The binder covered a mostly helical face of a bacterial YfcL family protein. Small glycines and nonpolar side chains lay in the middle of this surface, with charged and polar groups around them. The binder, a 63-residue minibinder, met it with two helices and the loop between them. Everything said here about structure and binding was computed, and none of it was measured.

Target sequence: MTIHEFEHKLLGLIDAMVATATEDELFAGGYLRGHISLAVARAELEGKTLVRDVKSYVLRSLNEAILEGELSEQDEELVQAMWQRLQQQAEA

Starting binder sequence: MSTFKEILKEDPSEDLYEYFDEFLRRIRKNIKDLSELTPDTKEAAIFAAKQIGNEELLKLLLQ

Predicted complex (target, then binder):
């Protein structure tokens, strides 16, 4: 699977949740949508082609946000849980 | 024939609006100073503000 196919699957899964999304899911989805797209753009810029490279960039940007205290503890958990679920669904 | 809702399903911008709007609302509530956003979250917020046309928030993010 290319990194673009991976991105398309992830964004499609996020967008498909709209009809049933809670406010927490809308937030986490919107937050992750932005970070995923940035991670893919970075992978392209640096010549990375593997899904694991995109995952590493997303993890790095999320860890930096958590370290700086950007998100509440509840929002950190929501974002991290959704990210794990999206990866599993996109690669199933 | 097709309902108004069915025609609008061909335009994904409504789905993106809800996600971008709630993302920006929550970030604004949780962070009193937008300059404290990490660079990646700030870039994501700028993109979201552009997509939904929130020019006031976009100005704040870019200052």
């Amino acid at each position: 699977m290319t990194i673009h196919e991976f991105e398309h699957k992830l964004l499609g899964l996020i967008d498909a949740m709209v009809a049933t999304a809670t406010e927490d899911e809308l937030f986490a989805g919107g937050y992750l949508r932005g970070h995923i797209s940035l991670a893919v753009a970075r992978a392209e810029l640096e010549g990375k082609t593997l899904v694991r490279d995109v995952k590493s960039y997303v993890l790095r940007s999320l860890n930096e946000a958590i370290l700086e205290g950007e998100l509440s503890e509840q929002d950190e958990e929501l974002v991290q849980a959704m990210w794990q679920r999206l990866q599993q669904q996109a690669e199933a | 024939m097709s309902t108004f809702k069915e025609i609008l399903k061909e335009d994904p911008s409504e789905d993106l609006y809800e996600y971008f709007d709630e993302f920006l609302r929550r970030i604004r509530k949780n962070i009193k100073d937008l300059s404290e956003l990490t660079p990646d979250t700030k870039e994501a917020a700028i993109f979201a503000a552009k997509q939904i046309g929130n020019e006031e928030l976009l100005k704040l993010l870019l200052q």

In the starting model, the binder's first helix laid Tyr19 and Phe23 over the region around target Gly30, while binder Arg26 paired with target Asp24 and Asp75. Thr38 in the binder's loop reached target Glu70, and the second helix brought binder Asp40 and Thr41 up to target Arg42 and His35, respectively. Each variant carried one new replacement in the binder and was compared with the running best, initially the starting design.

The replacement p.Asp40Leu was predicted to be strongly deleterious. Binder Asp40, in the second helix, had formed a salt bridge with target Arg42 and rested against target Leu38 and Ser61, close to the like charge of target Glu64. With leucine, the binder could not be placed reliably. Giving up the salt bridge apparently cost more than any relief of repulsion could repay.

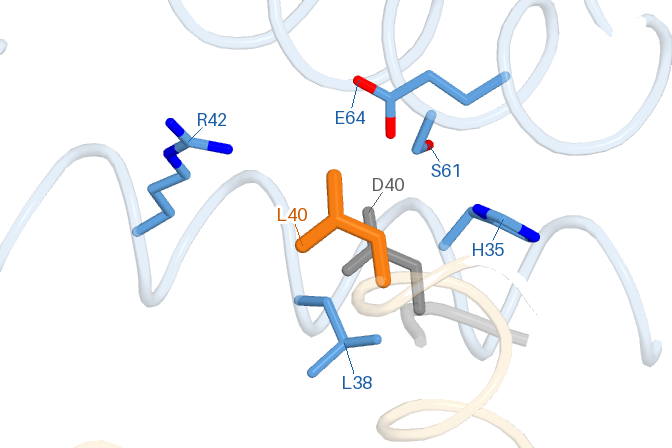
Close-up of p.Asp40Leu with target His35, Leu38, Arg42, Ser61 and Glu64, showing the old side chain in gray, the new one in orange and target residues in blue. Only one of the repeated predictions is pictured each time, with dashes for its possible hydrogen bonds; a bond that most other predictions lack is treated as absent in the text.

With p.Glu22Ala, predicted binding was improved. Glu22, on the binder's first helix, had lain against target Glu23, Leu26 and Phe27, bringing two negative charges together. Alanine touched only target Leu26, and binder Tyr19 lost its contact with target Asp15. A small, neutral, helix-friendly residue seemed to suit the site despite covering less of it. This variant became the running best, and Ala22 was carried forward.

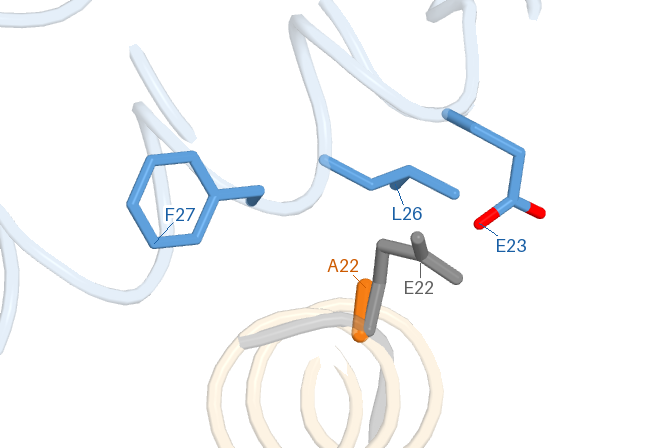
The site of p.Glu22Ala, with target Glu23, Leu26 and Phe27.

The calculation strongly disfavored p.Phe47Lys. Phe47, in the binder's second helix, had made no consistent contact with the target, and lysine only grazed target Ser37 and Leu38. The binder nevertheless shifted. Its Glu43 gained a salt bridge to target Arg42 and its Thr38 met target Glu64, but its Phe23 left target Gly30 and its Tyr19 lost a hydrogen bond to the backbone of target Val18. The phenyl ring may have supported the binder's own fold, which would explain effects so far from the replacement.

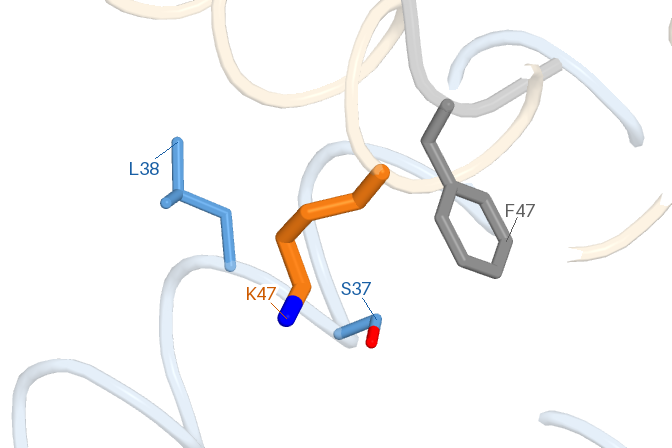
Binder replacement p.Phe47Lys beside target Ser37 and Leu38.

Predicted affinity decreased sharply with p.Ile27Gln. Ile27, on the binder's first helix, had leaned on the ring of target Tyr31, whereas the glutamine variant yielded no dependable model of the complex. A polar amide was probably a poor substitute for a branched hydrocarbon against this aromatic surface.

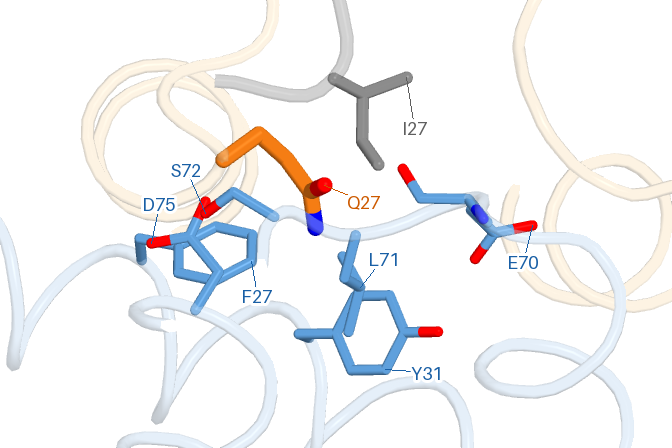
The p.Ile27Gln variant laid onto the earlier pose, with target Phe27, Tyr31, Glu70, Leu71, Ser72 and Asp75.

The variant p.Arg26Met was expected to reduce affinity greatly. From the binder's first helix, Arg26 had bridged target Asp24 and Asp75 while lying against target Phe27. Methionine kept the Phe27 contact and added target Tyr31, but could form neither salt bridge. The pose moved, and target Glu70 lost both its contact with binder Leu37 and a hydrogen bond from binder Thr38. The positive charge appeared to help hold the binder in register.

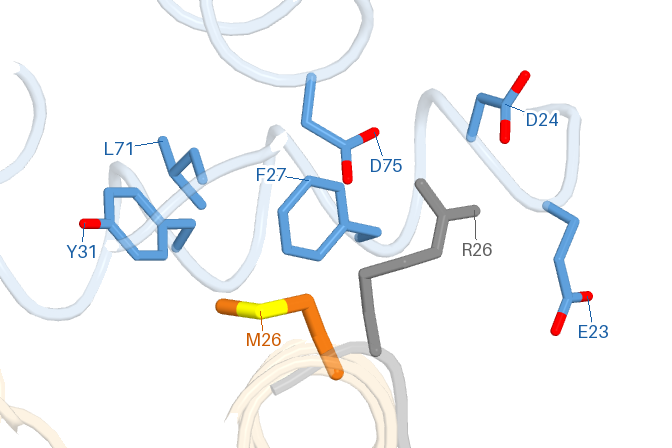
A view of p.Arg26Met among target Glu23, Asp24, Phe27, Tyr31, Leu71 and Asp75.

For p.Thr41Ser, predicted binding was much reduced. Thr41, in the binder's second helix, had hydrogen-bonded to target Tyr31, His35 and Glu70. Serine preserved these bonds but no longer packed against Glu70, and binder Thr38 lost a hydrogen bond to that same glutamate. Threonine's methyl group may have filled space and steadied the hydroxyl within the network, since a hydroxyl alone was not enough.

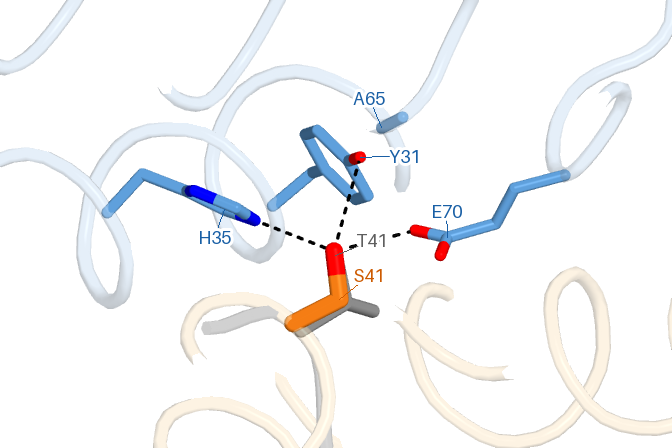
Target Tyr31, His35, Ala65 and Glu70 around p.Thr41Ser.

Although it retained the charge, p.Asp40Glu was predicted to be highly deleterious. The longer side chain lost aspartate's salt bridge to target Arg42 and lay against target Gly34, His35, Leu38 and Ser61. As the binder shifted, its Ile27, Thr38 and Glu43 gained contacts with target Phe27, Glu70 and Gly34, respectively. Its first helix meanwhile lost contacts with target Val18 and Arg33 and a hydrogen bond to the backbone of target Ile14. Together with the leucine result, this suggested a need for a carboxylate at exactly aspartate's reach.

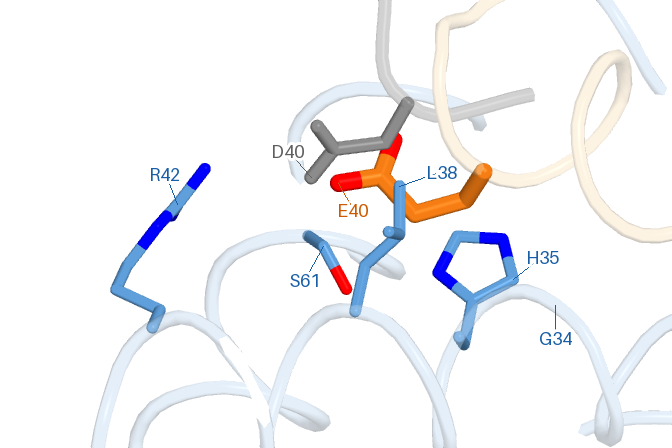
Close-up of p.Asp40Glu with target Gly34, His35, Leu38, Arg42 and Ser61.

The replacement p.Ala22Arg was heavily disfavored by the calculation. Where alanine had touched only target Leu26, arginine also reached target Phe27 and formed a salt bridge with target Glu23. These seemingly attractive contacts did not explain the outcome. Because both glutamate and arginine fared worse than alanine, the site may have penalized long, charged side chains of either sign.

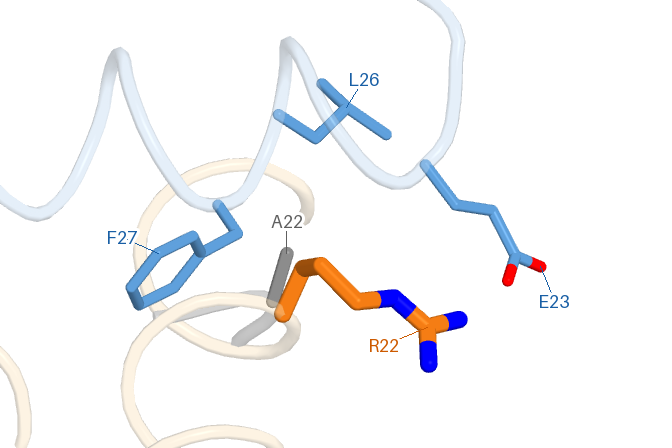
The p.Ala22Arg replacement next to target Glu23, Leu26 and Phe27.

With p.Thr41Glu, predicted affinity fell steeply. No reliable pose remained to succeed threonine's hydrogen bonds with target Tyr31, His35 and Glu70. Glutamate would have put a longer, negative side chain beside target Glu70, so crowding and repulsion were both plausible causes.

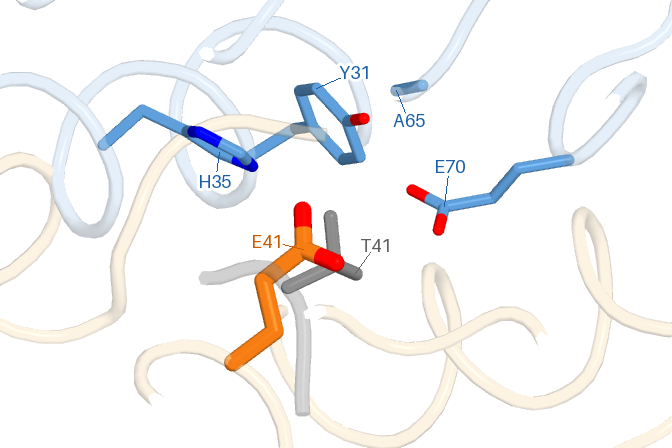
An overlay of the p.Thr41Glu variant on the earlier pose, showing target Tyr31, His35, Ala65 and Glu70.

The variant p.Thr41Gln was also expected to reduce affinity substantially. Glutamine was neutral and could donate and accept hydrogen bonds, yet the binder's placement was again uncertain. Charge alone was therefore unlikely to account for the glutamate result, and both side chains were probably too long for the site beside target Tyr31 and His35.

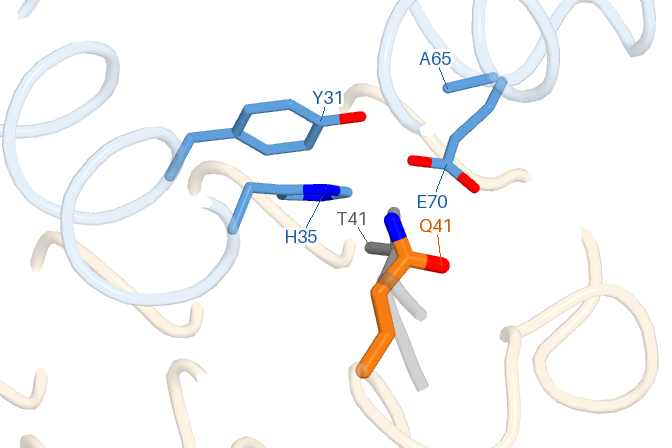
Target Tyr31, His35, Ala65 and Glu70, with the p.Thr41Gln variant superposed on the earlier pose.

Predicted binding was essentially unchanged by p.Phe4Tyr. Phe4, in the binder's N-terminal loop, had rested on target Leu38 and Ala41, while the more polar tyrosine made no lasting target contact. That patch of packing seemed to contribute little, and the running best kept its phenylalanine.

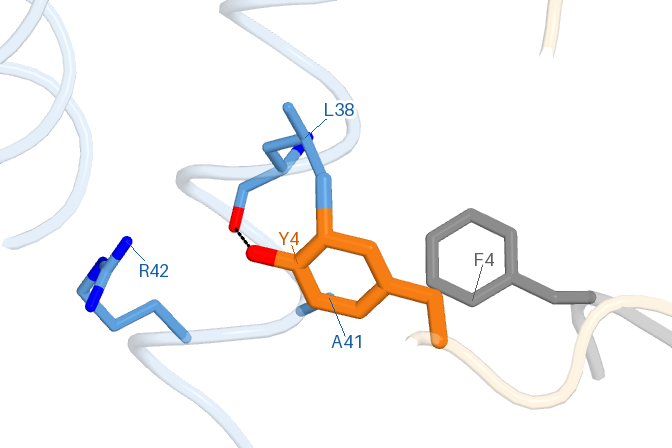
The site of p.Phe4Tyr with target Leu38, Ala41 and Arg42, the old binder laid onto the new pose.

The calculation came out strongly against p.Thr41Val. Valine had nearly threonine's shape, but lacked the hydroxyl that had bonded to target Tyr31, His35 and Glu70, and it gave no trustworthy pose. Read alongside serine, which kept the hydroxyl and lost the methyl, this implied that the site needed both groups.

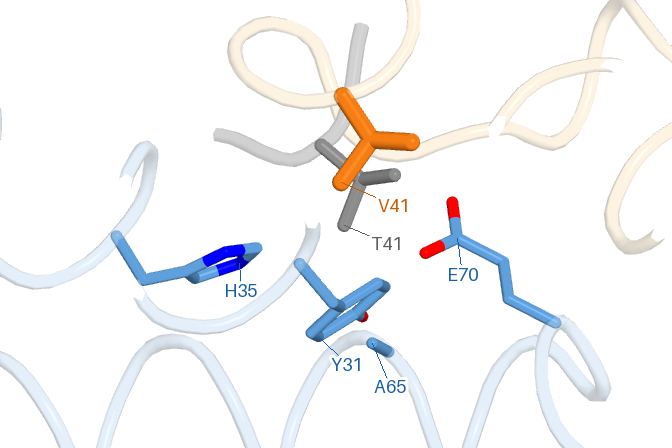
Binder replacement p.Thr41Val amid target Tyr31, His35, Ala65 and Glu70.

A large decrease in predicted affinity followed p.Arg26Phe. An aromatic ring might have complemented target Phe27, but it could not replace arginine's salt bridges to target Asp24 and Asp75, and the calculation settled on no convincing arrangement. As with methionine, nonpolar bulk seemed unsuited to this acidic site.

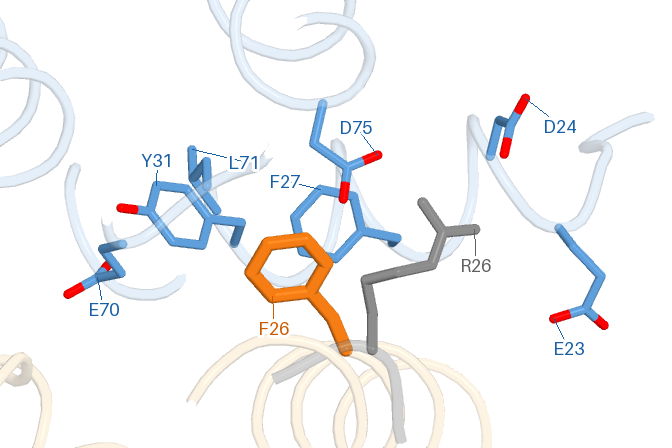
The p.Arg26Phe variant placed on the earlier pose, with target Glu23, Asp24, Phe27, Tyr31, Glu70, Leu71 and Asp75.

Tried again, now alongside Ala22, p.Asp40Leu was once more predicted to be strongly deleterious. Leucine had no charge to pair with target Arg42, and the complex again lacked a reliable pose. The change in the first helix had evidently not made the aspartate dispensable.

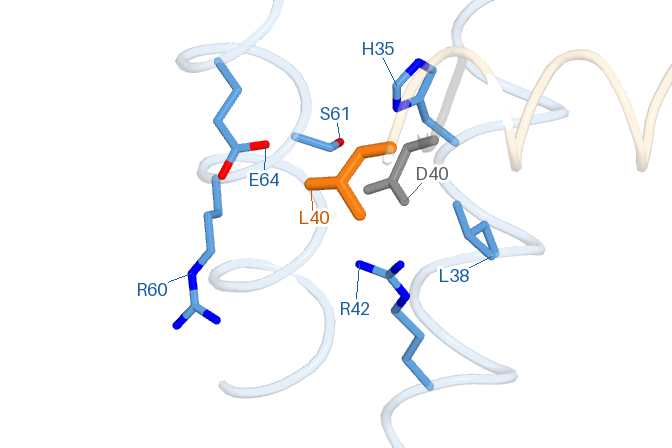
A view of p.Asp40Leu with target His35, Leu38, Arg42, Arg60, Ser61 and Glu64.

Predicted binding was greatly reduced by p.Met1Tyr. Met1, at the tip of the binder's N-terminal loop, had no stable target contact to lose, yet the tyrosine variant could not be positioned with confidence. The contacts offered no explanation.

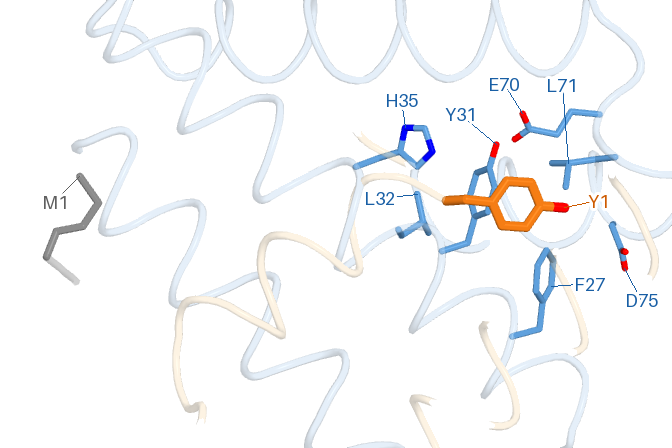
The p.Met1Tyr variant overlaid on the earlier pose, with target Phe27, Tyr31, Leu32, His35, Glu70, Leu71 and Asp75.

The replacement p.Arg26Leu was expected to reduce affinity. The binder adopted a different pose, with leucine against target Tyr31, Gly34 and His35 instead of arginine's partners, target Asp24, Phe27 and Asp75. The predicted loss was smaller than with methionine or phenylalanine, but none of these nonpolar residues had supported the original arrangement, consistent with an anchoring role for the salt bridges.

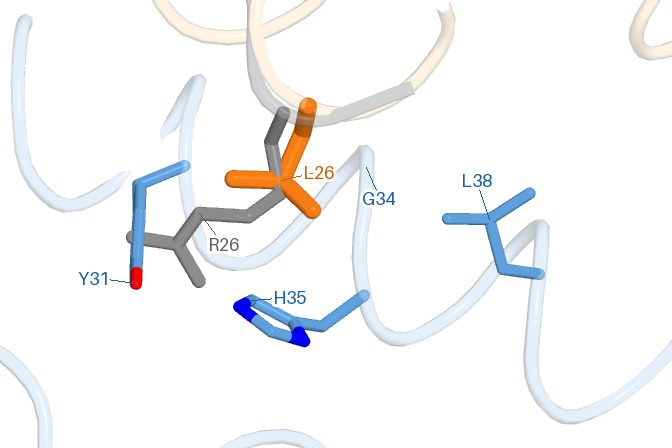
Target Tyr31, Gly34, His35 and Leu38 around p.Arg26Leu, with the old binder laid onto the new pose.

With p.Tyr19Leu, predicted affinity increased greatly. Tyr19, on the binder's first helix, had sat among target Ile14, Val18, Leu26, Gly29 and Gly30, hydrogen-bonding to the backbone of Ile14 and Val18. Leucine gave up those bonds, kept the packing and added target Asp15. Elsewhere, binder Asp15 met target Asp15, binder Phe20 reached target Gly30, and binder Asp40 gained a hydrogen bond to target Ser61, while binder Ile31 left target Glu70. The smaller aliphatic side chain probably fitted this largely nonpolar hollow better, letting the helix settle onto the target. This variant became the running best.

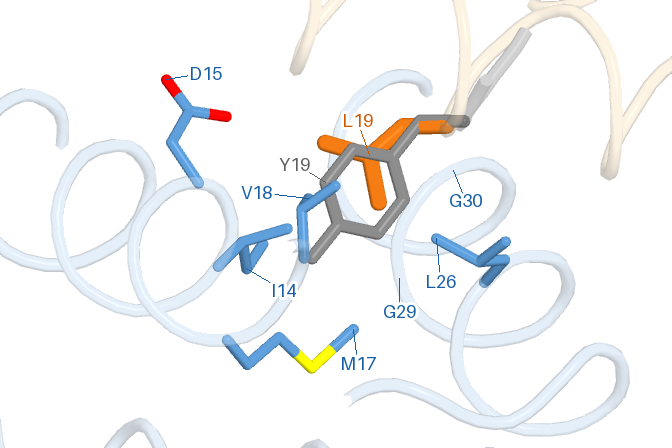
Close-up of p.Tyr19Leu with target Ile14, Asp15, Met17, Val18, Leu26, Gly29 and Gly30.

The best design overall was p.Tyr19Leu+p.Glu22Ala. Its predicted binding was far better than that of the starting design, and its interface was modelled with confidence.

Final binder sequence: MSTFKEILKEDPSEDLYELFDAFLRRIRKNIKDLSELTPDTKEAAIFAAKQIGNEELLKLLLQ

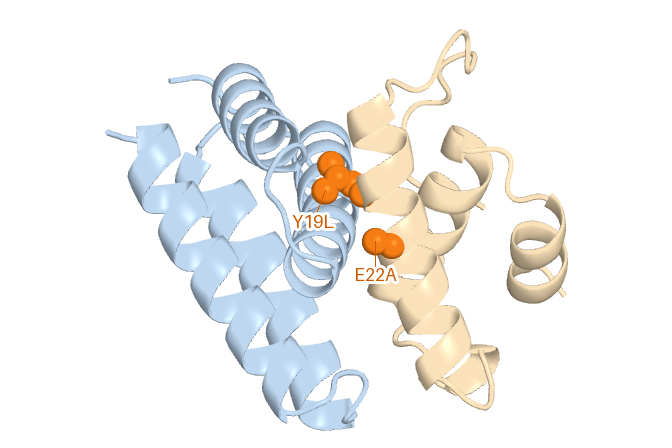
The whole final complex, with the target in pale blue, the binder in pale orange and the side chains that differ from the start as orange spheres.

On the nonpolar part of this target, the predictions favored close fit over extra polar bonds. They preferred leucine at binder position 19, in the hollow lined by target Ile14, Val18 and Leu26, alanine at position 22, and hydrophobic isoleucine at position 27. Binder Phe20 and Phe23 covered target Gly30, and binder Thr38 bonded to target Glu70, although these positions were never varied.

At the polar sites, the predictions favored arginine at binder position 26 for target Asp24 and Asp75, short aspartate at position 40 for target Arg42, and threonine, with both hydroxyl and methyl, at position 41 for target Tyr31, His35 and Glu70. They argued against making these anchors nonpolar, altering side-chain size at 40 or 41, and placing a long, charged residue at 22. They also warned against treating binder Met1 and Phe47 as free to change merely because neither held a steady contact with the target.